Designing an antibody Fv against ribosomal protein uL29

The target, bacterial large ribosomal subunit protein uL29: MKISELRQLPDEDLTIEILKRRESLFKIRFKAANEETQRAGELREMRKDIARMNTILRERTMERSGSPDQEAR

The starting Fv: VH: EVQLVQSGAEVKKPGSSVKVSCKASGYSFRFNIISWVRQAPGQGLEWMGVIIIILRTANYAQKFQGRVTITADESTSTAYMELSSLRSEDTAVYYCAREDILGTDEFNYWGQGTLVTVSS VL: NFMLTQPHSVSESPGKTVTISCTRSSGDIGNFFTQWYQQRPGSAPTTVIYEFDLRASGVPDRFSGSIDSSSNSASLTISGLKTEDEADYYCQSSKGFFTDTVFGGGTKLTVL

Folding the sequences together gives this model.
């Protein structure tokens, strides 16, 4: 999914999407070795989507909490 | 650094309820997944249920369905497990354990355990 | 539902290698994450291995996890065995993400 589409999702939907992709990643990784090799592009895209959604959730948590100076890290 | 600190030991009578707390220190309580696991004396580990805090959703082991309620309070960073209709077989050490949704490579944090003794 | 079967006990000498098995009674082992926990006497459990073969933070690389589809089992391997490794070890798996979780019966490791 595009990051702009992910940013429209509420926190609950982002969490569900992260969990679905984590489950799919493990299923692909631990099937036969030839399936993992054939699906390497899918693994990369799922990891990218998880990273994007994690970023969005962290940004929203900082905004909600009002924590100062978290960006400087 | 994350720590899970549980409430103190309790002695209960059969038929009563117990509510054990699990206070998480550190950043991002909202992204925690908290499991509850018990261990009867001399026995192995037994999973009771889990809460996915951001979803406010709990899932329970079938054995405990109807007797266990798992909740969380984000304002105090505390998860709770309440077990009702206590029996002597419920005497155990109750643990909370934590996992992080945000793709952390660890869920190696366990509370210290809470001994609940059910006796008349 | 399913069961995870572990040997009741294993023992080995310091410096040697031990392997603890965990056999899943139904469902393919590769379709469901397997975790490993260590519990020393009088202490809370600690995570050693998660998601089949990933070491938890602070766990030495002499601890490793693996799976074997043909025997439908997971294994925890401890090389360079030390006396401080003496503990109970539990495997854990599920039928779905965050649902229907089961622990194995536990294995007592003795280091002679």
């Amino acid at each position: 999914m595009k990051i702009s589409e992910l940013r429209q999702l509420p926190d609950e939907d982002l969490t569900i999407e992260i969990l679905k992709r984590r489950e799919s990643l493990f299923k692909i990784r631990f099937k036969a070795a030839n399936e993992e090799t054939q699906r390497a592009g899918e693994l990369r895209e799922m990891r990218k989507d998880i990273a994007r959604m994690n970023t969005i959730l962290r940004e929203r948590t900082m905004e909600r909490s009002g924590s100062p100076d978290q960006e400087a890290r | 650094e994350v720590q899970l600190v549980q409430s103190g030991a309790e002695v209960k009578k059969p038929g009563s309820s117990v509510k054990v707390s699990c206070k998480a220190s550190g950043y991002s309580f909202r992204f925690n997944i908290i499991s509850w696991v018990r261990q009867a004396p001399g026995q192995g580990l037994e999973w009771m249920g889990v809460i996915i805090i951001i979803l406010r959703t709990a899932n329970y082991a079938q054995k405990f369905q109807g007797r266990v309620t798992i909740t969380a309070d984000e304002s105090t960073s505390t998860a709770y497990m309440e077990l009702s209709s206590l029996r002597s077989e419920d005497t155990a050490v109750y643990y909370c354990a934590r996992e992080d949704i945000l793709g952390t490579d660890e869920f190696n944090y366990w509370g210290q355990g809470t001994l609940v003794t059910v006796s008349s | 539902n399913f069961m995870l079967t572990q040997p009741h006990s294993v023992s080995e000498s310091p410096g040697k290698t031990v392997t603890i098995s965990c056999t899943r009674s139904s469902g393919d082992i590769g379709n469901f994450f397997t975790q490993w926990y260590q519990q020393r006497p009088g202490s809370a459990p600690t995570t050693v291995i998660y998601e089949f073969d990933l070491r938890a933070s602070g766990v030495p690389d002499r601890f490793s996890g693996s799976i074997d589809s043909s025997s439908n089992s997971a294994s925890l391997t401890i090389s360079g065995l030390k006396t401080e490794d003496e503990a109970d070890y539990y495997c854990q798996s599920s039928k779905g993400f965050f649902t229907d979780t089961v622990f194995g019966g536990g294995t007592k490791l003795t280091v002679l």

The site is helical and mixes hydrophobic side chains, such as Leu19, Phe26 and Leu57, with charged ones, such as Asp11, Arg22 and Glu23. Binder residues carry a VH or VL label and target residues carry none. Numbering runs sequentially along each chain, without an antibody scheme.

All structures and binding effects described here are computed, not measured in a laboratory. Each step makes replacements in the template, the best design so far, and is judged against it.

1. With VH E99L in CDR-H3 and VL F32H in CDR-L1, predicted affinity stays about level. The replacements remove a negative charge and make a ring more polar, but neither this variant nor the starting Fv is placed reliably on the target, so there are no contacts to interpret. The starting Fv remains the template.

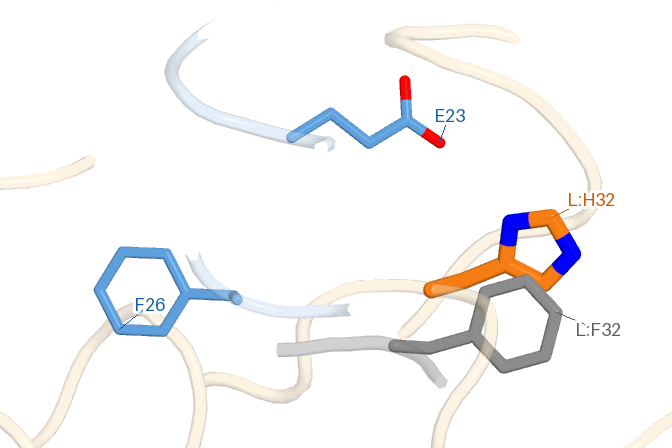
VL F32H, with the old side chain in gray, the new one in orange, and target Glu23 and Phe26 in blue. These views use one predicted model apiece and draw its polar contacts as dashes; the discussion ignores those that don't recur across predictions.

2. VH N108Y in CDR-H3 and VL F33P in CDR-L1 are predicted to strengthen binding, and both are kept. The Fv now has a credible position, with VL Pro33 against Phe26, while VH Tyr108 makes no lasting contact. Proline stacks well on aromatic rings and stiffens loops, which may help, though either replacement could be responsible.

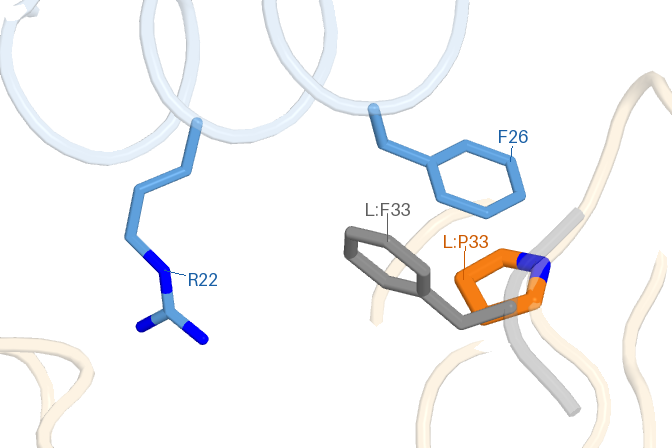
VL F33P with target Arg22 and Phe26.

3. Pairing VH L102I in CDR-H3 with VL F32H makes little difference to predicted affinity. VH Leu102 rests against Asn54; isoleucine also reaches Leu57 and forms a backbone hydrogen bond to Arg58. VL His32 only grazes Phe26, as phenylalanine does, and VL Phe97 picks up Leu19. The extra contacts bring no clear benefit, and the template stands.

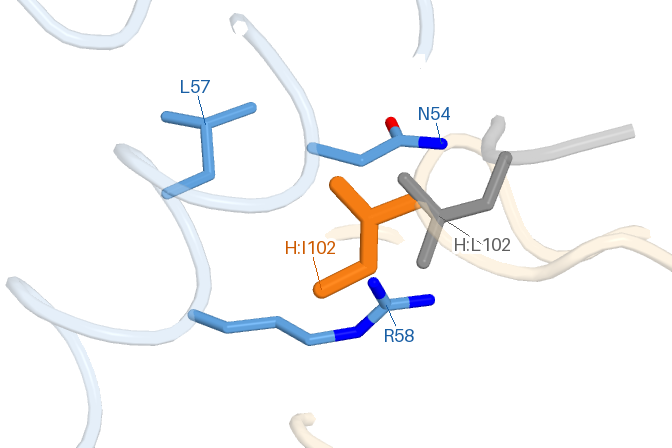
VH L102I with target Asn54, Leu57 and Arg58.

4. With VH E106F in CDR-H3 and VL T34L in CDR-L1, predicted affinity rises, and both enter the template. VH Glu106 has no stable partner, whereas phenylalanine lies against Arg22, plausibly because aromatic rings pair well with arginine's flat, charged end. VH Asp100 and VH Ile101 lose backbone hydrogen bonds to Arg22, but VH Ile101 gains Ile18, and VH Leu102 gains Leu57 and a backbone hydrogen bond to Arg58. VL position 34 has no consistent contact before or after.

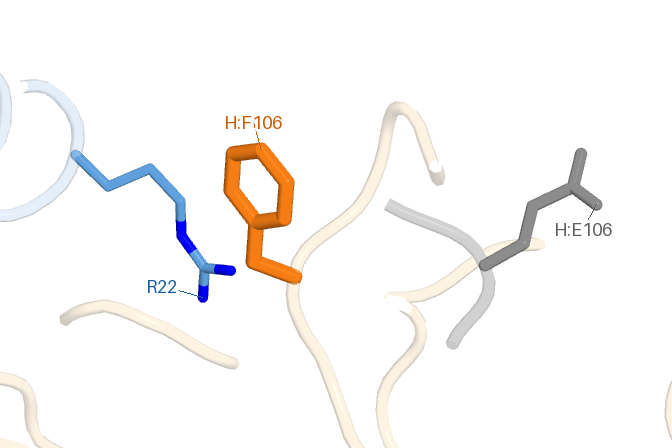
VH E106F with target Arg22, the old binder laid onto the new pose.

5. VH T104D/F107Y, both in CDR-H3, is predicted to strengthen binding and is carried forward. Neither position holds a target contact in either design, so contacts do not explain the gain. The more polar side chains might influence the loop's shape.

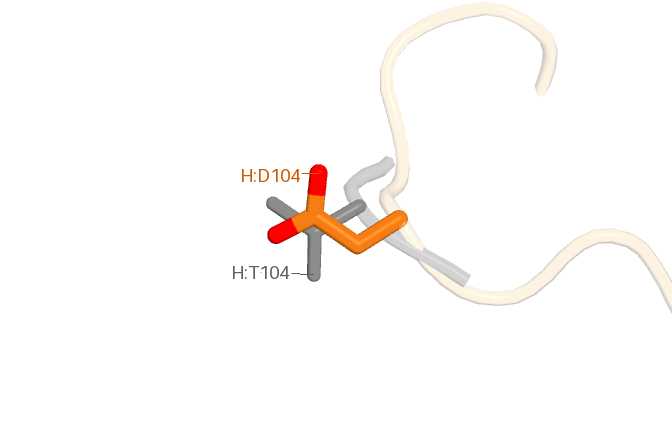
VH T104D, with no target residue near enough to draw.

6. VL F32H/F52G/F97M alters all three VL loops, and predicted affinity rises. VL His32 trades a glancing contact with Phe26 for a hydrogen bond to Glu23, which a phenylalanine side chain cannot make. VL position 97 moves from Glu23 to Leu19 and Lys20. VL Gly52 largely gives up the old ring's packing against Phe26 and Phe30, while VL Glu51 and VL Leu54 lose their packing against Phe26 and Arg29, respectively. In exchange, framework VL Ile67 meets Phe30 and VL Ser69 hydrogen-bonds to its backbone. Removing bulk may let VL settle differently. All three replacements are kept and share the credit.

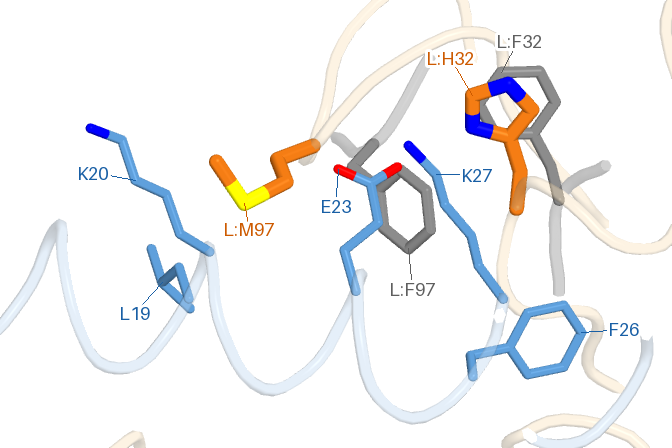
VL F32H/F97M with target Leu19, Lys20, Glu23, Phe26 and Lys27.

7. VH A58I/F106W, in CDR-H2 and CDR-H3, raises predicted affinity and becomes the template. VH Phe106 touches Leu19 and Arg22; tryptophan keeps Arg22 and exchanges Leu19 for Leu25 and Ile50. The larger ring probably covers this hydrophobic patch better. VH position 58 stays without a regular partner, though an indirect contribution is possible.

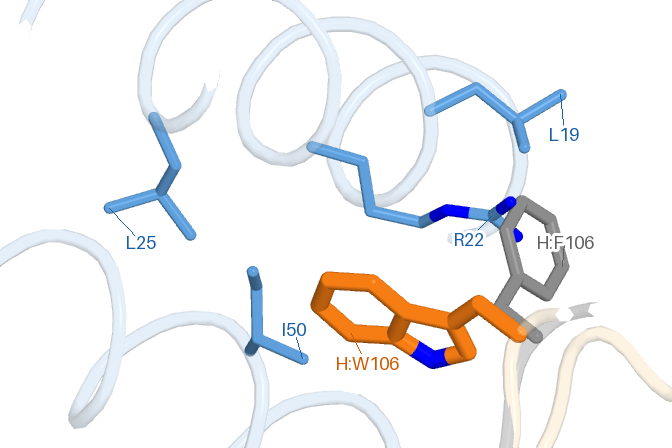
VH F106W with target Leu19, Arg22, Leu25 and Ile50.

8. VH W106V with VL G96N in CDR-L3 is predicted to weaken binding and is discarded. Valine retains Arg22 but seems too short for Leu25 and Ile50, and the salt bridge from VH Glu99 to Arg22 disappears. VL Asn96 also loses glycine's faint contact with Glu23, so the smaller VH side chain may be only part of the cause.

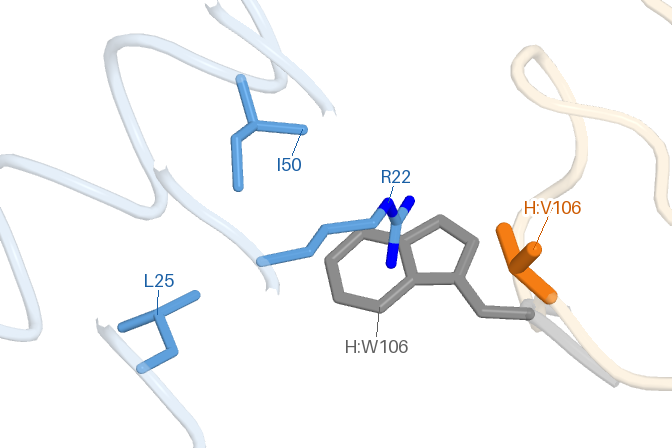
VH W106V with target Arg22, Leu25 and Ile50.

9. After VH Y27F in CDR-H1 and VL L54W in CDR-L2, predicted affinity is essentially unchanged. Neither ring at VH position 27 engages the target steadily. VL Trp54 lies against Arg29, which leucine only brushes, but the added packing brings no evident advantage. Neither replacement is kept.

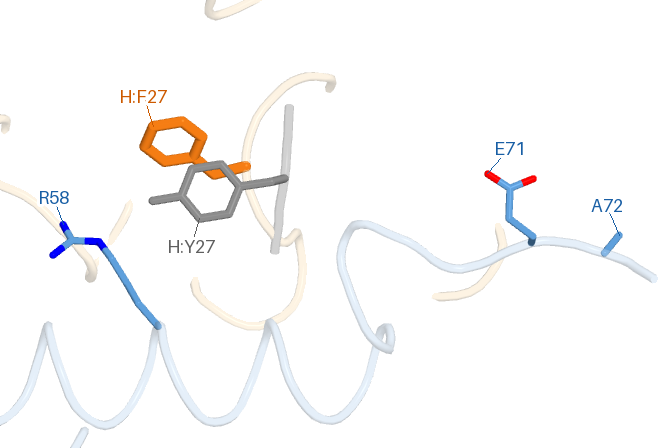
VH Y27F with target Arg58, Glu71 and Ala72.

10. VL H32M/P33F/L34R rewrites part of CDR-L1, and predicted affinity holds steady. Methionine substitutes packing for the hydrogen bond to Glu23, and phenylalanine meets Phe26 as proline does. VL Arg34 swaps a marginal Phe26 contact for a positive charge near Arg22, normally unfavorable. The loop may be tolerant, or the effects may cancel. The template is retained.

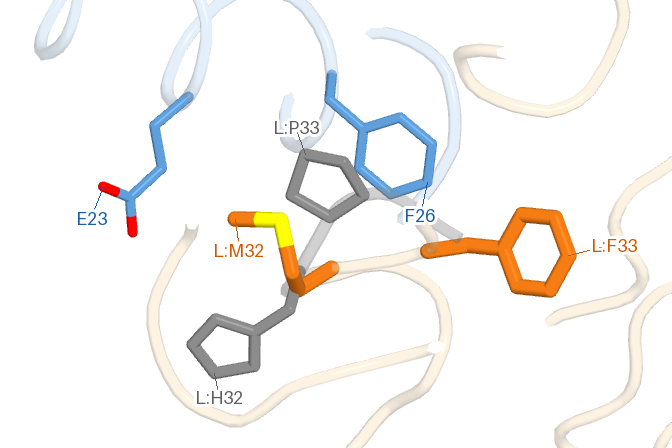
VL H32M/P33F with target Glu23 and Phe26.

11. With VH I33M in CDR-H1 and VL G52D in CDR-L2, predicted affinity falls sharply, and both are dropped. Methionine loses isoleucine's light touch on Leu19. Aspartate presses against Phe26, which glycine only skims, and a charge beside that nonpolar ring is probably costly. The losses extend to CDR-H3: VH Glu99 parts from Arg22, VH Ile101 from Ile18, and VH Trp106 from Leu25.

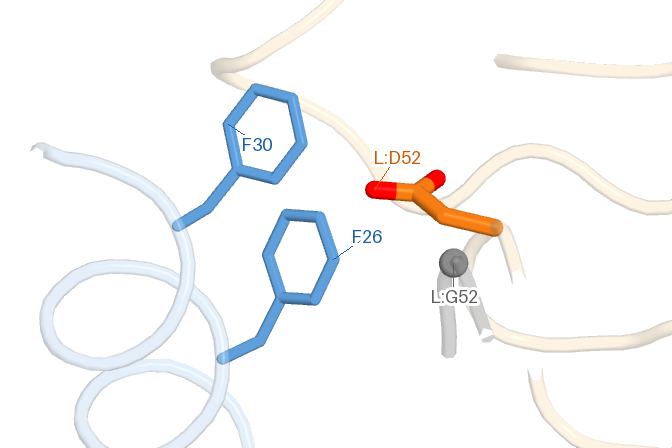
VL G52D with target Phe26 and Phe30.

12. VH D105G in CDR-H3 and VL F98V in CDR-L3 are predicted to weaken binding greatly, so neither is adopted. VL Phe98 covers Leu19, a contact the shorter valine loses. VH position 105 has no firm contact in either form, but glycine may loosen the loop, consistent with neighboring VH Trp106 losing Leu25.

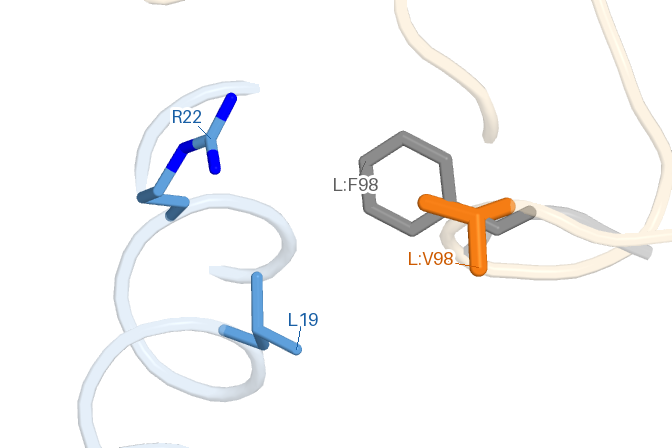
VL F98V with target Leu19 and Arg22.

13. VH I101L/L102F in CDR-H3 lowers predicted affinity and is set aside. VH Leu101 keeps Thr15 but shifts from Ile18 to Leu19, which VL Met97 loses. VH Phe102 has the same partners as leucine: Asn54, Leu57 and Arg58. A new salt bridge from VL Glu51 to Arg22 does not compensate. Both replacements remain hydrophobic, suggesting that shape matters here.

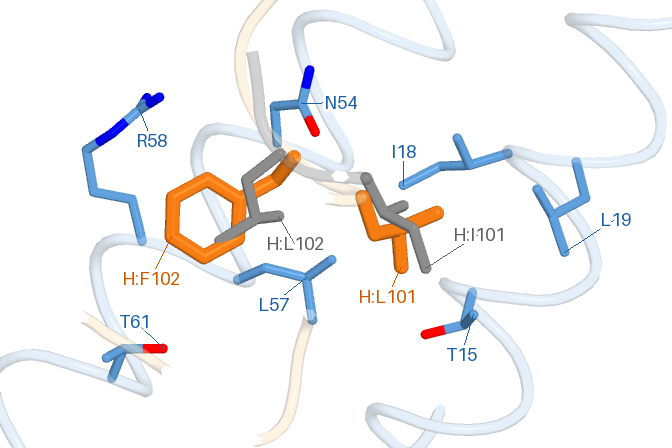
VH I101L/L102F with target Thr15, Ile18, Leu19, Asn54, Leu57 and Arg58.

14. When VH I54Q in CDR-H2 joins VL L34D, predicted affinity falls. VH Ile54 rests on Asp11 and Thr15; glutamine touches Asp11 and Glu12 and hydrogen-bonds to Thr15. VL Asp34 grazes Phe26 as leucine does, and VL Glu51 gains a salt bridge to Arg29. The contacts do not readily explain the fall, though stripping water from the new polar groups may be costly. Both replacements are rejected.

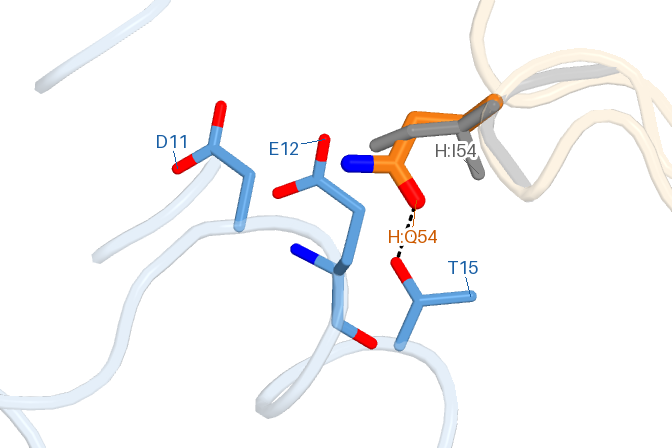
VH I54Q with target Asp11, Glu12 and Thr15.

15. VH F31Y in CDR-H1 and VL M97L in CDR-L3 leave predicted affinity much as it is. Tyrosine keeps Leu57 and adds a hydrogen bond to Asp11, while leucine keeps Leu19 but loses Glu23. VH Ile101 gains Leu19, and VH Leu102 a backbone hydrogen bond to Asn54. Gains and losses may balance, and the template stays.

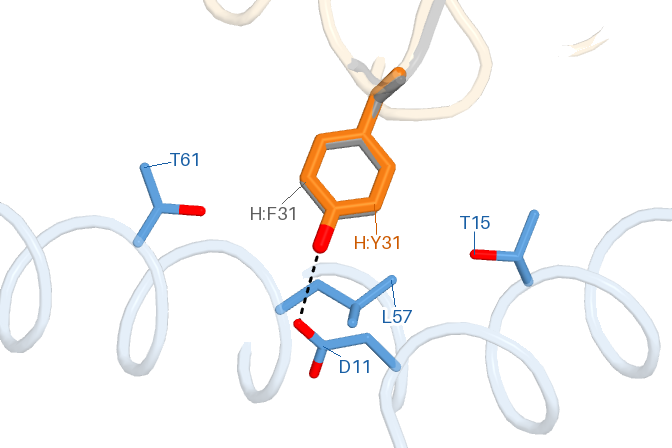
VH F31Y with target Asp11, Thr15, Leu57 and Thr61.

16. VH I54L/E99S, in CDR-H2 and CDR-H3, is predicted to weaken binding and is not kept. Leucine retains Asp11 but exchanges Thr15 for Glu12, and the short, neutral serine forfeits the salt bridge to Arg22. Either loss could matter. Removing VH Glu99 in step 1 shows no such cost, perhaps because that template has no settled interface to disturb.

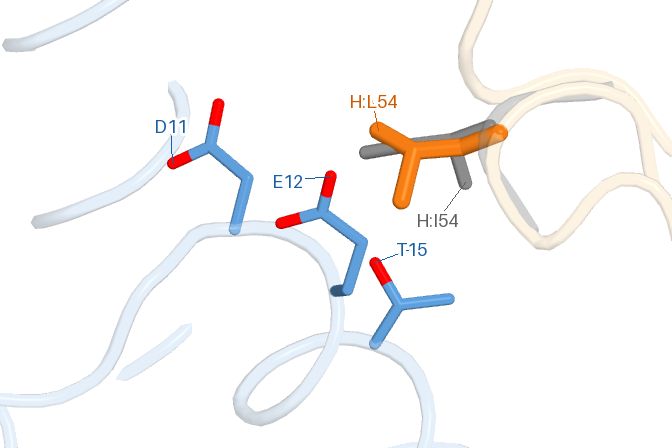
VH I54L with target Asp11, Glu12 and Thr15.

The best design is the template from step 7, with a confidently modelled interface and predicted affinity far above that of the start. It carries VH A58I/T104D/E106W/F107Y/N108Y and VL F32H/F33P/T34L/F52G/F97M.

Its sequence: VH: EVQLVQSGAEVKKPGSSVKVSCKASGYSFRFNIISWVRQAPGQGLEWMGVIIIILRTINYAQKFQGRVTITADESTSTAYMELSSLRSEDTAVYYCAREDILGDDWYYYWGQGTLVTVSS VL: NFMLTQPHSVSESPGKTVTISCTRSSGDIGNHPLQWYQQRPGSAPTTVIYEGDLRASGVPDRFSGSIDSSSNSASLTISGLKTEDEADYYCQSSKGMFTDTVFGGGTKLTVL

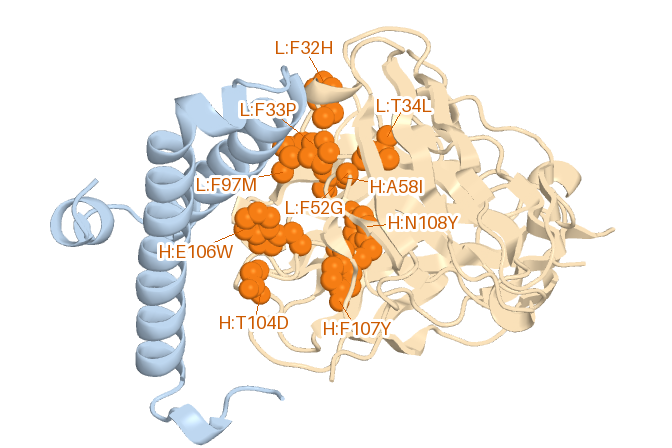
The whole final complex, with the target pale blue, the binder pale orange and side chains that differ from the start as orange spheres.

Against this target, the predictions favor hydrophobic packing flanked by complementary charges. In CDR-H3, that means a large aromatic at VH 106 for Arg22, Leu25 and Ile50, an acid at VH 99 for Arg22, and branched aliphatic side chains, VH Ile101 and VH Leu102, for Ile18 and Leu57. VH Ile54 and VH Leu55 add nonpolar cover around Thr15, and a ring at VH 31 meets Leu57.

In VL, they favor an aromatic at 98 and a hydrophobic residue at 97 over Leu19, a ring at 33 against Phe26, and glycine at 52, which may let the framework reach Phe30. Salt bridges join VH Arg30 to Asp11, VL Asp28 to Lys31, and VL Asp53 to Arg29.

The predictions disfavor designs that shrink VH Trp106 or VL Phe98, put glycine at VH 105, remove the VH Glu99 charge, place aspartate beside Phe26, or reshape VH Ile54 or VH Ile101. Each caution is an inference from replacements made in combination. An extra hydrogen bond or salt bridge does not reliably raise predicted affinity here, so preserving the existing packing appears the safer course.